Nanobody design against a HEPN domain-containing protein

An arginine on one helix of the target, a HEPN domain-containing protein, marked the site, with a phenylalanine and an isoleucine about a turn further along. The binder was a nanobody (VHH). All structures and binding effects here were computed estimates, which only experiments could confirm.

Target sequence: MKDEVKNWIDSARYDFETAENLFASGRYIYTVFMCHLSLEKMIKAKIEEITGKAPPRSHDLEYLLSIAGLSPDKEAEIFISEISNLSIVTRYPGDFHRMLKDFSKVRTEFILNKTKEIIEWIKKCLTP

Starting nanobody: QVKLEESGGGLVQAGGSLRLSCAASGSISNYEAMGWFRQAPGKEREFVADISLSNGSTYYADSVKGRFTIYRDNYKNTVYLQMNSLKPEDTAVYYCNAWHPLKLRSYWGQGTQVTVSS

Structure prediction before any mutation:
């Protein structure tokens, strides 16, 4: 495994552990944001592995998946699409109160666990 | 789509109890959580309680913890909110909510009024 690919994976792990800490502190909106960032970095790890080049500076997970040549199952594909859209929306406070209502502990825990599953799936798509 | 029908609201004296019901129909198998929110006059809608449909874990707002219990009947696709030791500040319209785990959004019932008199 190249150093650049390992750096992406290590940084993604750091971000996911940050999501776990934010979840434990009841900061659910930012738990979801860190889930997105961790997925972004895992996908970028795959892009660097297959291209040998720095990944695009995009935050669009669907775009990054297409470059990575990753084909998650349908449920994961829908989840990734929706969480990618939430990253864009969190920049505008008009949705803040809706997001507070949508991201209870129970719901955020589901998102955290689903993110972990997808991260582990991407790791299996990487060369050891 | 899921359809949500709330019932069980009404007028009750302080210290009393009510049980709210939310019957879900349609595509409930696609949903991960159901829960209750409430809105008092002049206030924003606030979270009350949530239950996972996959593993049964629950979560409560601090203001209702120890007094309210959320539980479900998997057989009837119905979620209940047992409200004990009711206080006048519990007066609100209570909304049932179903959350889609893949679309990351909520669907709402029409609401049921709970009024707690002193």
């Amino acid at each position: 495994m190249k150093d650049e690919v390992k750096n992406w994976i290590d940084s993604a792990r750091y971000d996911f552990e940050t999501a776990e800490n934010l979840f434990a502190s009841g900061r659910y909106i930012y738990t979801v944001f860190m889930c997105h960032l961790s997925l972004e970095k895992m996908i970028k790890a795959k892009i660097e592995e297959i291209t040998g080049k720095a990944p695009p500076r995009s935050h669009d997970l669907e775009y990054l998946l297409s470059i990575a040549g990753l084909s998650p199952d349908k449920e994961a594909e829908i989840f990734i699409s929706e969480i990618s859209n939430l990253s864009i929306v969190t920049r505008y406070p008009g949705d803040f109160h809706r997001m507070l209502k949508d991201f209870s502990k129970v719901r955020t825990e589901f998102i955290l666990n689903k993110t972990k599953e997808i991260i582990e799936w991407i790791k299996k798509c990487l060369t050891p | 789509q899921v359809k949500l029908e709330e019932s069980g609201g009404g007028l009750v004296q302080a210290g009393g109890s009510l049980r709210l019901s939310c019957a879900a129909s349609g595509s409930i198998s696609n949903y991960e959580a159901m829960g209750w929110f409430r809105q008092a006059p002049g206030k924003e809608r606030e979270f009350v309680a949530d239950i996972s449909l996959s593993n049964g874990s629950t979560y409560y707002a601090d203001s209702v913890k120890g007094r309210f219990t959320i539980y479900r009947d998997n057989y009837k696709n119905t979620v209940y909110l047992q409200m004990n030791s009711l206080k006048p500040e519990d007066t609100a319209v209570y909304y049932c909510n179903a959350w889609h785990p893949l679309k990351l959004r909520s669907y709402w019932g029409q609401g049921t009024q709970v009024t707690v008199s002193s």

Residues were numbered sequentially along each chain, without an antibody numbering scheme. The arginine was target R107, and its neighbours were F110 and I111. Each candidate was made from, and compared with, the parent sequence, meaning the best design up to that point. All edits were to the nanobody.

1. The first candidate carried W99Y in CDR3, where the tryptophan had lain against target R107, F110 and I111. Predicted binding was far worse than that of the parent sequence, and the edit was dropped. No reliable bound structure emerged. Tyrosine is also aromatic, but its single ring may have been too small to cover both the arginine and the hydrophobic residues beside it.

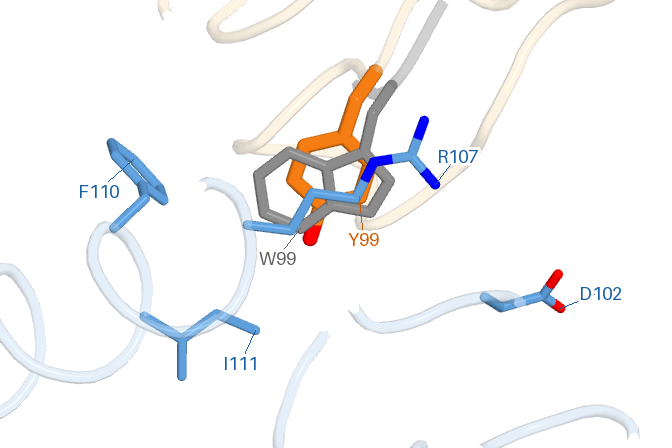
W99Y near target R107, F110 and I111, with the old side chain in gray, the new one in orange and target residues in blue. These views use one predicted model apiece and draw its polar contacts as dashes; only those that persist from model to model count as bonds in the text.

2. This candidate combined S52Y in CDR2 with W99L and L102Y in CDR3. Binder S52 had grazed target V106, W99 had covered R107, F110 and I111, and L102 had rested on E75. Binding dropped steeply in the model, and none of the edits was kept. The nanobody could not be placed with confidence. Losing the tryptophan may have been enough, though the three effects could not be separated.

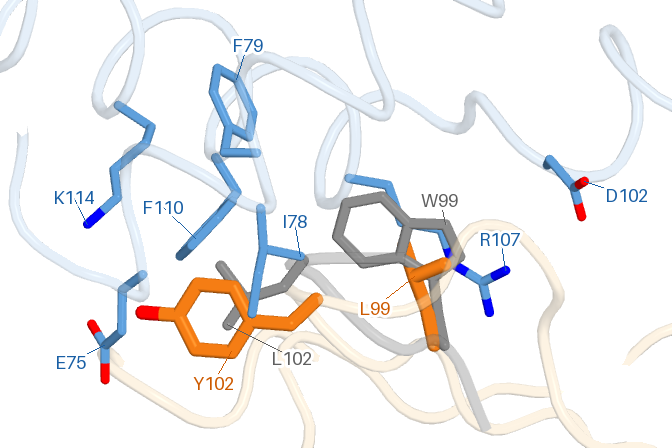
L102Y and W99L, overlaid on the earlier design's pose, near target E75, F79, R107 and F110.

3. W99H put histidine in place of the CDR3 tryptophan that spanned target R107, F110 and I111. The nanobody ended up with much weaker predicted binding, so the parent sequence stood. Its placement was again uncertain. Histidine retains a ring nitrogen but is smaller and more polar, suggesting that the patch needed the broad face of the indole.

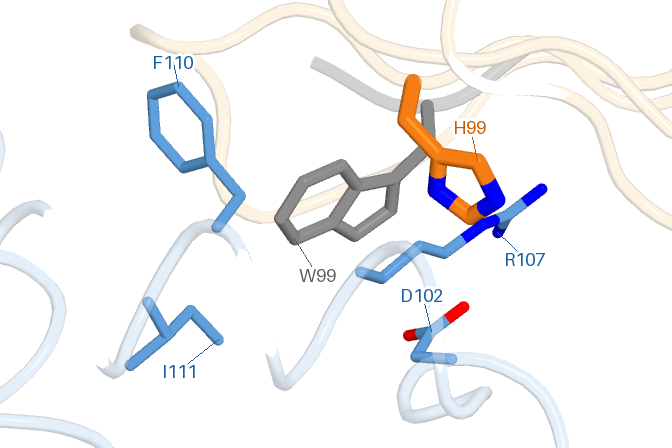
W99H, overlaid on the earlier design's pose, near target R107, F110 and I111.

4. K103S shortened a CDR3 lysine that had only brushed target E82. The candidate was predicted to stick less well than the parent sequence and was set aside. It gave no dependable pose. So faint a contact hardly explained the loss, although a long, positive side chain may have helped near the acidic E82.

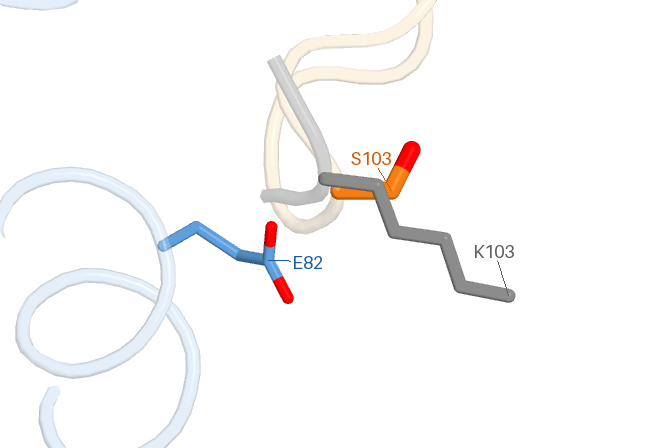
K103S beside target E82.

5. E32W in CDR1, S52P in CDR2 and L104I in CDR3 came together. Binder E32 had leaned on target F110, S52 had grazed V106, and L104 had nestled among F79, E82, I83, L86 and I111. The outcome was a large loss in predicted engagement, and the edits were discarded. No trustworthy complex was obtained. A bulky tryptophan, a backbone-constraining proline or isoleucine's different branching could each have spoiled the fit.

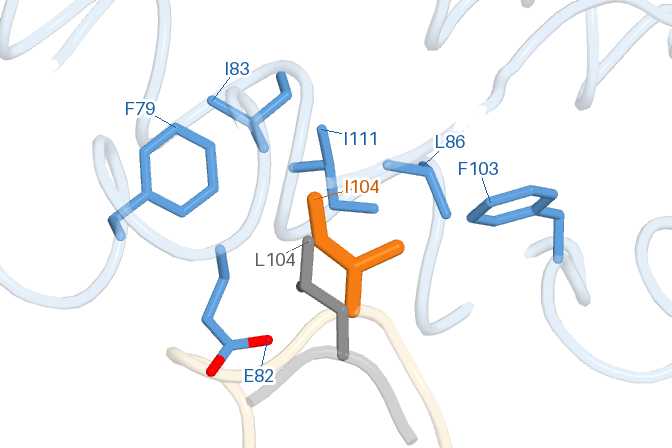
L104I among target F79, E82, I83, L86 and I111.

6. L104D placed an aspartate where the CDR3 leucine had met target F79, E82, I83, L86 and I111. Modelled binding deteriorated sharply, leaving the parent sequence unchanged. The binding mode was unresolved. A carboxylate would probably be costly to bury in this mostly hydrophobic hollow, particularly next to the negative E82.

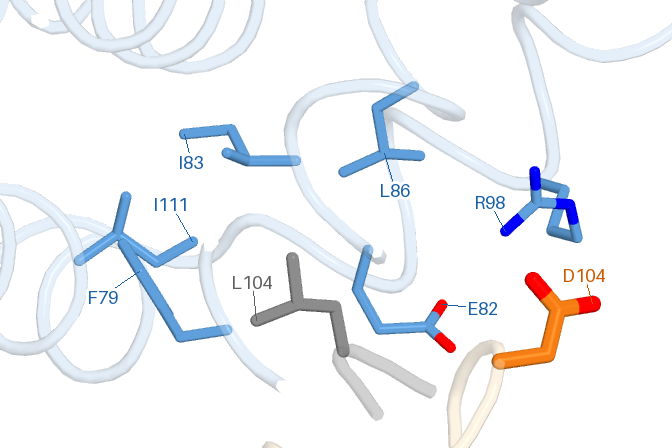
L104D, overlaid on the earlier design's pose, among target F79, E82, I83, L86 and I111.

7. S106D changed a CDR3 serine that had hydrogen-bonded to target R107. Predicted binding was far better than that of the parent sequence, and this candidate took its place. The aspartate formed a salt bridge with R107, which probably outweighed its closeness to the like-charged target D102. The gain came even though binder D50 lost its own salt bridge to R107 and binder L104 lost contact with target F79.

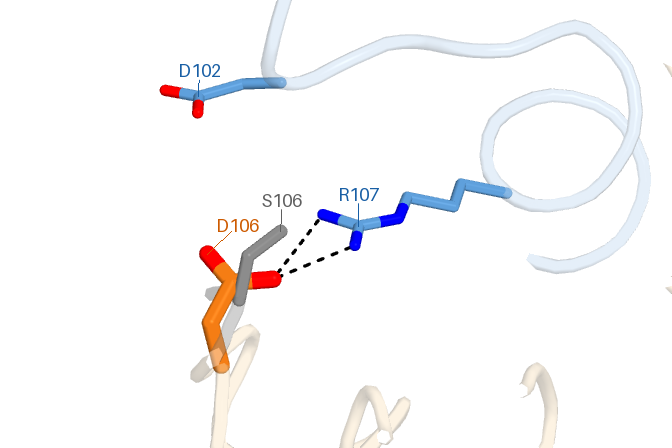
S106D beside target D102 and R107.

8. K103R exchanged the CDR3 lysine, now lightly touching target I78 and E82, for arginine. Binding held about steady in the model, and the edit was not adopted. The arginine made the same glancing contacts, and the salt bridge from binder D50 to target R107 returned without evident benefit. The two long, positive side chains appeared interchangeable in this setting.

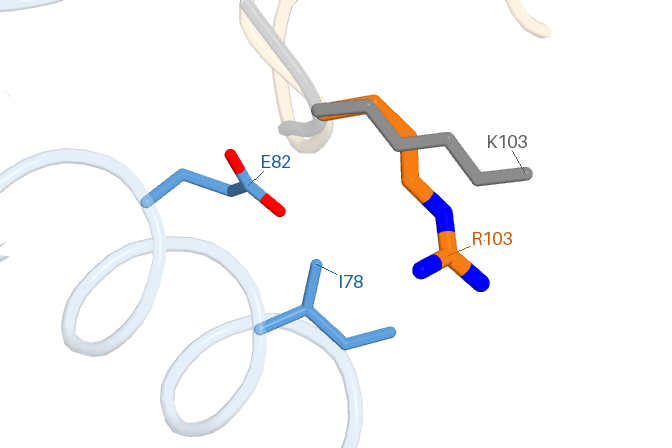
K103R beside target I78 and E82.

9. The next candidate joined E32N in CDR1 to P101A and K103R in CDR3. Binder E32 and P101 had both sat against target F110, while K103 had skimmed I78 and E82. The nanobody ended up binding better, as predicted by the model, and all three edits entered the parent sequence. N32 and A101 stayed on F110, and R103 settled against I78. Binder F37 also reached target D102, and binder L102 reached K114. Since K103R alone had been neutral, the gain presumably needed at least one of the other edits, perhaps through removing a charge beside F110 or relaxing the loop.

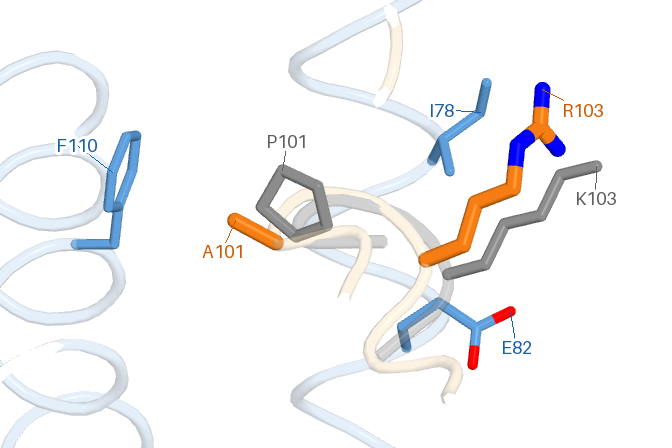
P101A and K103R near target I78, E82 and F110.

10. N32V in CDR1 was paired with W99E and R103K in CDR3. Binder N32 had contacted target F110, W99 had covered R107, F110 and I111, and R103 had lain along I78. This candidate was expected to stick far less well than the parent sequence and was dropped. No convincing pose was found. Glutamate could in principle pair with R107 but offers little to the hydrophobic neighbours. The result agreed with the earlier W99 replacements, without isolating that edit.

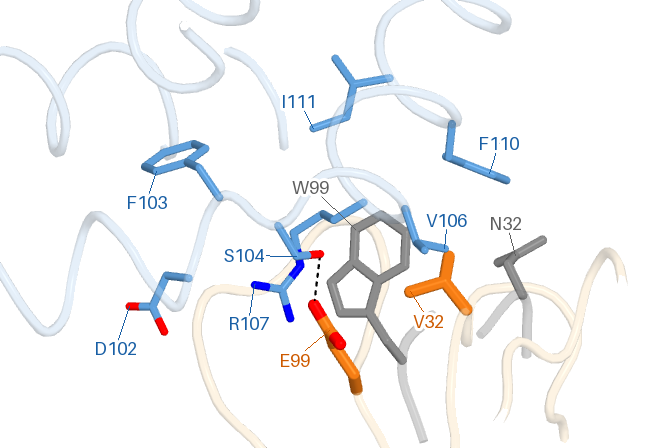
W99E and N32V near target V106, R107, F110 and I111.

11. T58Y and Y59W in CDR2 accompanied D106Q in CDR3. Binder T58 had just reached target V106, Y59 had lain across Y28, S104 and K105, and D106 had formed the salt bridge with R107. The outcome for predicted engagement was a loss, so the parent sequence was retained. Y58 still only grazed V106, and W59 kept K105 alone. Q106 hydrogen-bonded to target D102 and R107, while binder L104 gained contact with I83. Either the missing charge pair or the reduced coverage at position 59 could have been responsible.

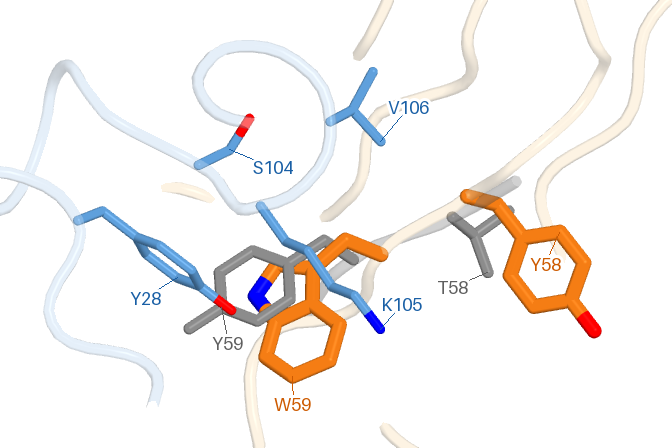
Y59W and T58Y near target Y28, S104, K105 and V106.

12. This candidate carried Y59L in CDR2 with R103Y and D106Y in CDR3. Binder Y59 had met target Y28, S104 and K105, R103 had met I78, and D106 had paired with R107. Computed binding deteriorated greatly, and nothing was carried forward. The model could not settle on a complex. An aromatic contact and two charges disappeared at once, so no single cause could be assigned.

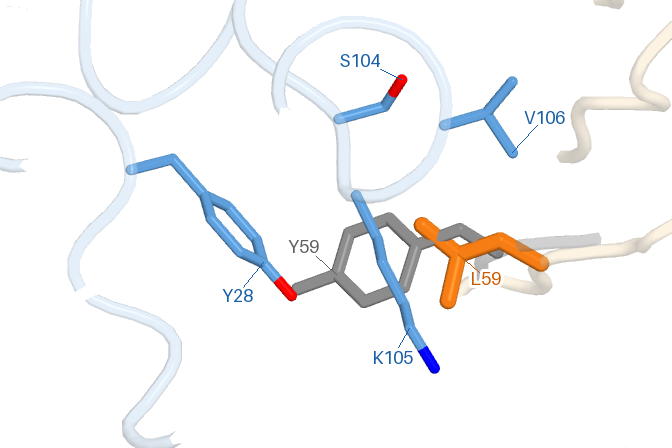
Y59L near target Y28, S104, K105 and V106.

13. N32L in CDR1 came with R105K and D106E in CDR3. Binder N32 had rested on target F110, R105 had brushed E82, and D106 had bridged to R107. Predicted binding was far worse than that of the parent sequence, which stayed in place. L32 only skimmed F110 and K105 made no lasting contact, yet E106 kept the salt bridge, still close to target D102. Binder Y31 gained a hydrogen bond and packing with target E75, and S54 reached F110, while F37 left D102. These contacts did not readily explain so large a loss, and the salt bridge alone was evidently insufficient.

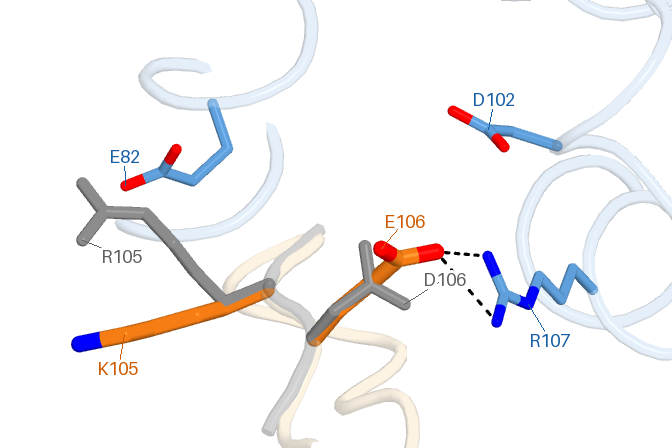
D106E and R105K near target E82, D102 and R107.

14. L102T altered a CDR3 leucine that by then touched target E75, F79 and K114. Binding rose in the model, and the candidate became the parent sequence. Threonine hydrogen-bonded to E75 and fitted against E75, I78 and F79, giving up K114. Binder S54 gained contact with target F110, and F37 lost D102. A small side chain bearing both a hydroxyl and a methyl probably suited this border between acidic and hydrophobic surface.

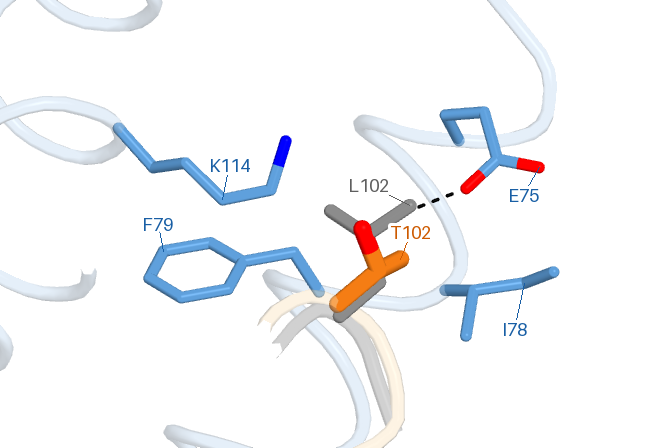
L102T near target E75, I78, F79 and K114.

15. T102Y replaced that CDR3 threonine, with its hydrogen bond to target E75 and its contacts with I78 and F79. The nanobody ended up with weaker predicted binding, and threonine was kept. Tyrosine touched E75 and I78 but lost the hydrogen bond and F79. Binder S52 and S54 came away from target F110, and binder L104 traded I111 for F79. The large ring probably held its hydroxyl too far out and shifted the neighbouring loops.

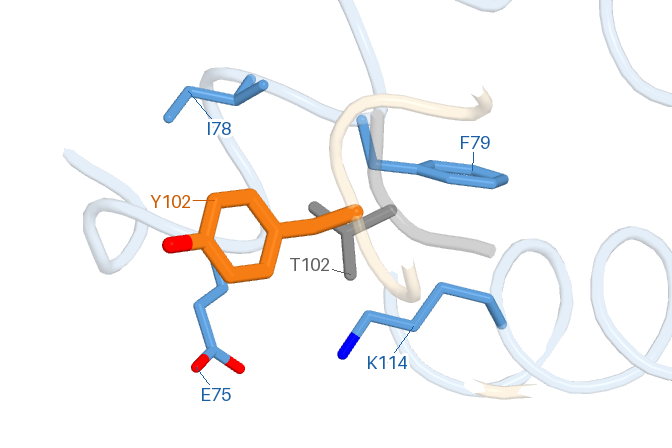
T102Y near target E75, I78, F79 and K114.

The best design overall was candidate 14, carrying E32N, P101A, L102T, K103R and S106D. Its interface was modelled with confidence, and its predicted binding was far better than that of the starting nanobody.

Final nanobody: QVKLEESGGGLVQAGGSLRLSCAASGSISNYNAMGWFRQAPGKEREFVADISLSNGSTYYADSVKGRFTIYRDNYKNTVYLQMNSLKPEDTAVYYCNAWHATRLRDYWGQGTQVTVSS

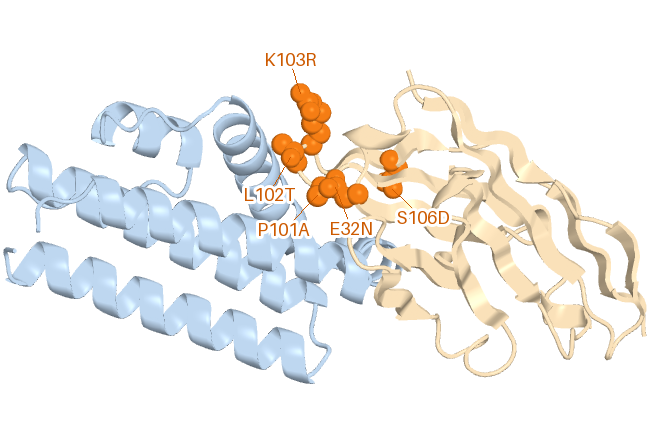
The final complex, with the target in pale blue, the nanobody in pale orange and side chains that differ from the start as orange spheres.

The predictions favored a binder built around target R107, F110 and I111. They called for tryptophan at binder position 99 to cover all three, and aspartate at 106 to pair with R107, supported by a hydrogen bond from N97. Binder N32, S52, S54 and A101, all modest in size, surrounded target F110. Toward target E75, I78, F79 and E82, the preferred side chains were a small hydrogen-bonding threonine at 102, a long positive residue at 103 and a hydrophobic leucine at 104, which also reached I111. On the other flank, binder Y59 lay across target Y28, S104 and K105, and D50 hydrogen-bonded to S104, while framework F47 and E44 met K101, the latter through a salt bridge. These flanking contacts were never tested singly.

The predictions argued against smaller rings at binder position 99, a negative charge at 104, serine at 103 and tyrosine in place of threonine at 102. Every candidate that replaced D106 or Y59 also scored lower in predicted binding, though always in company with other edits.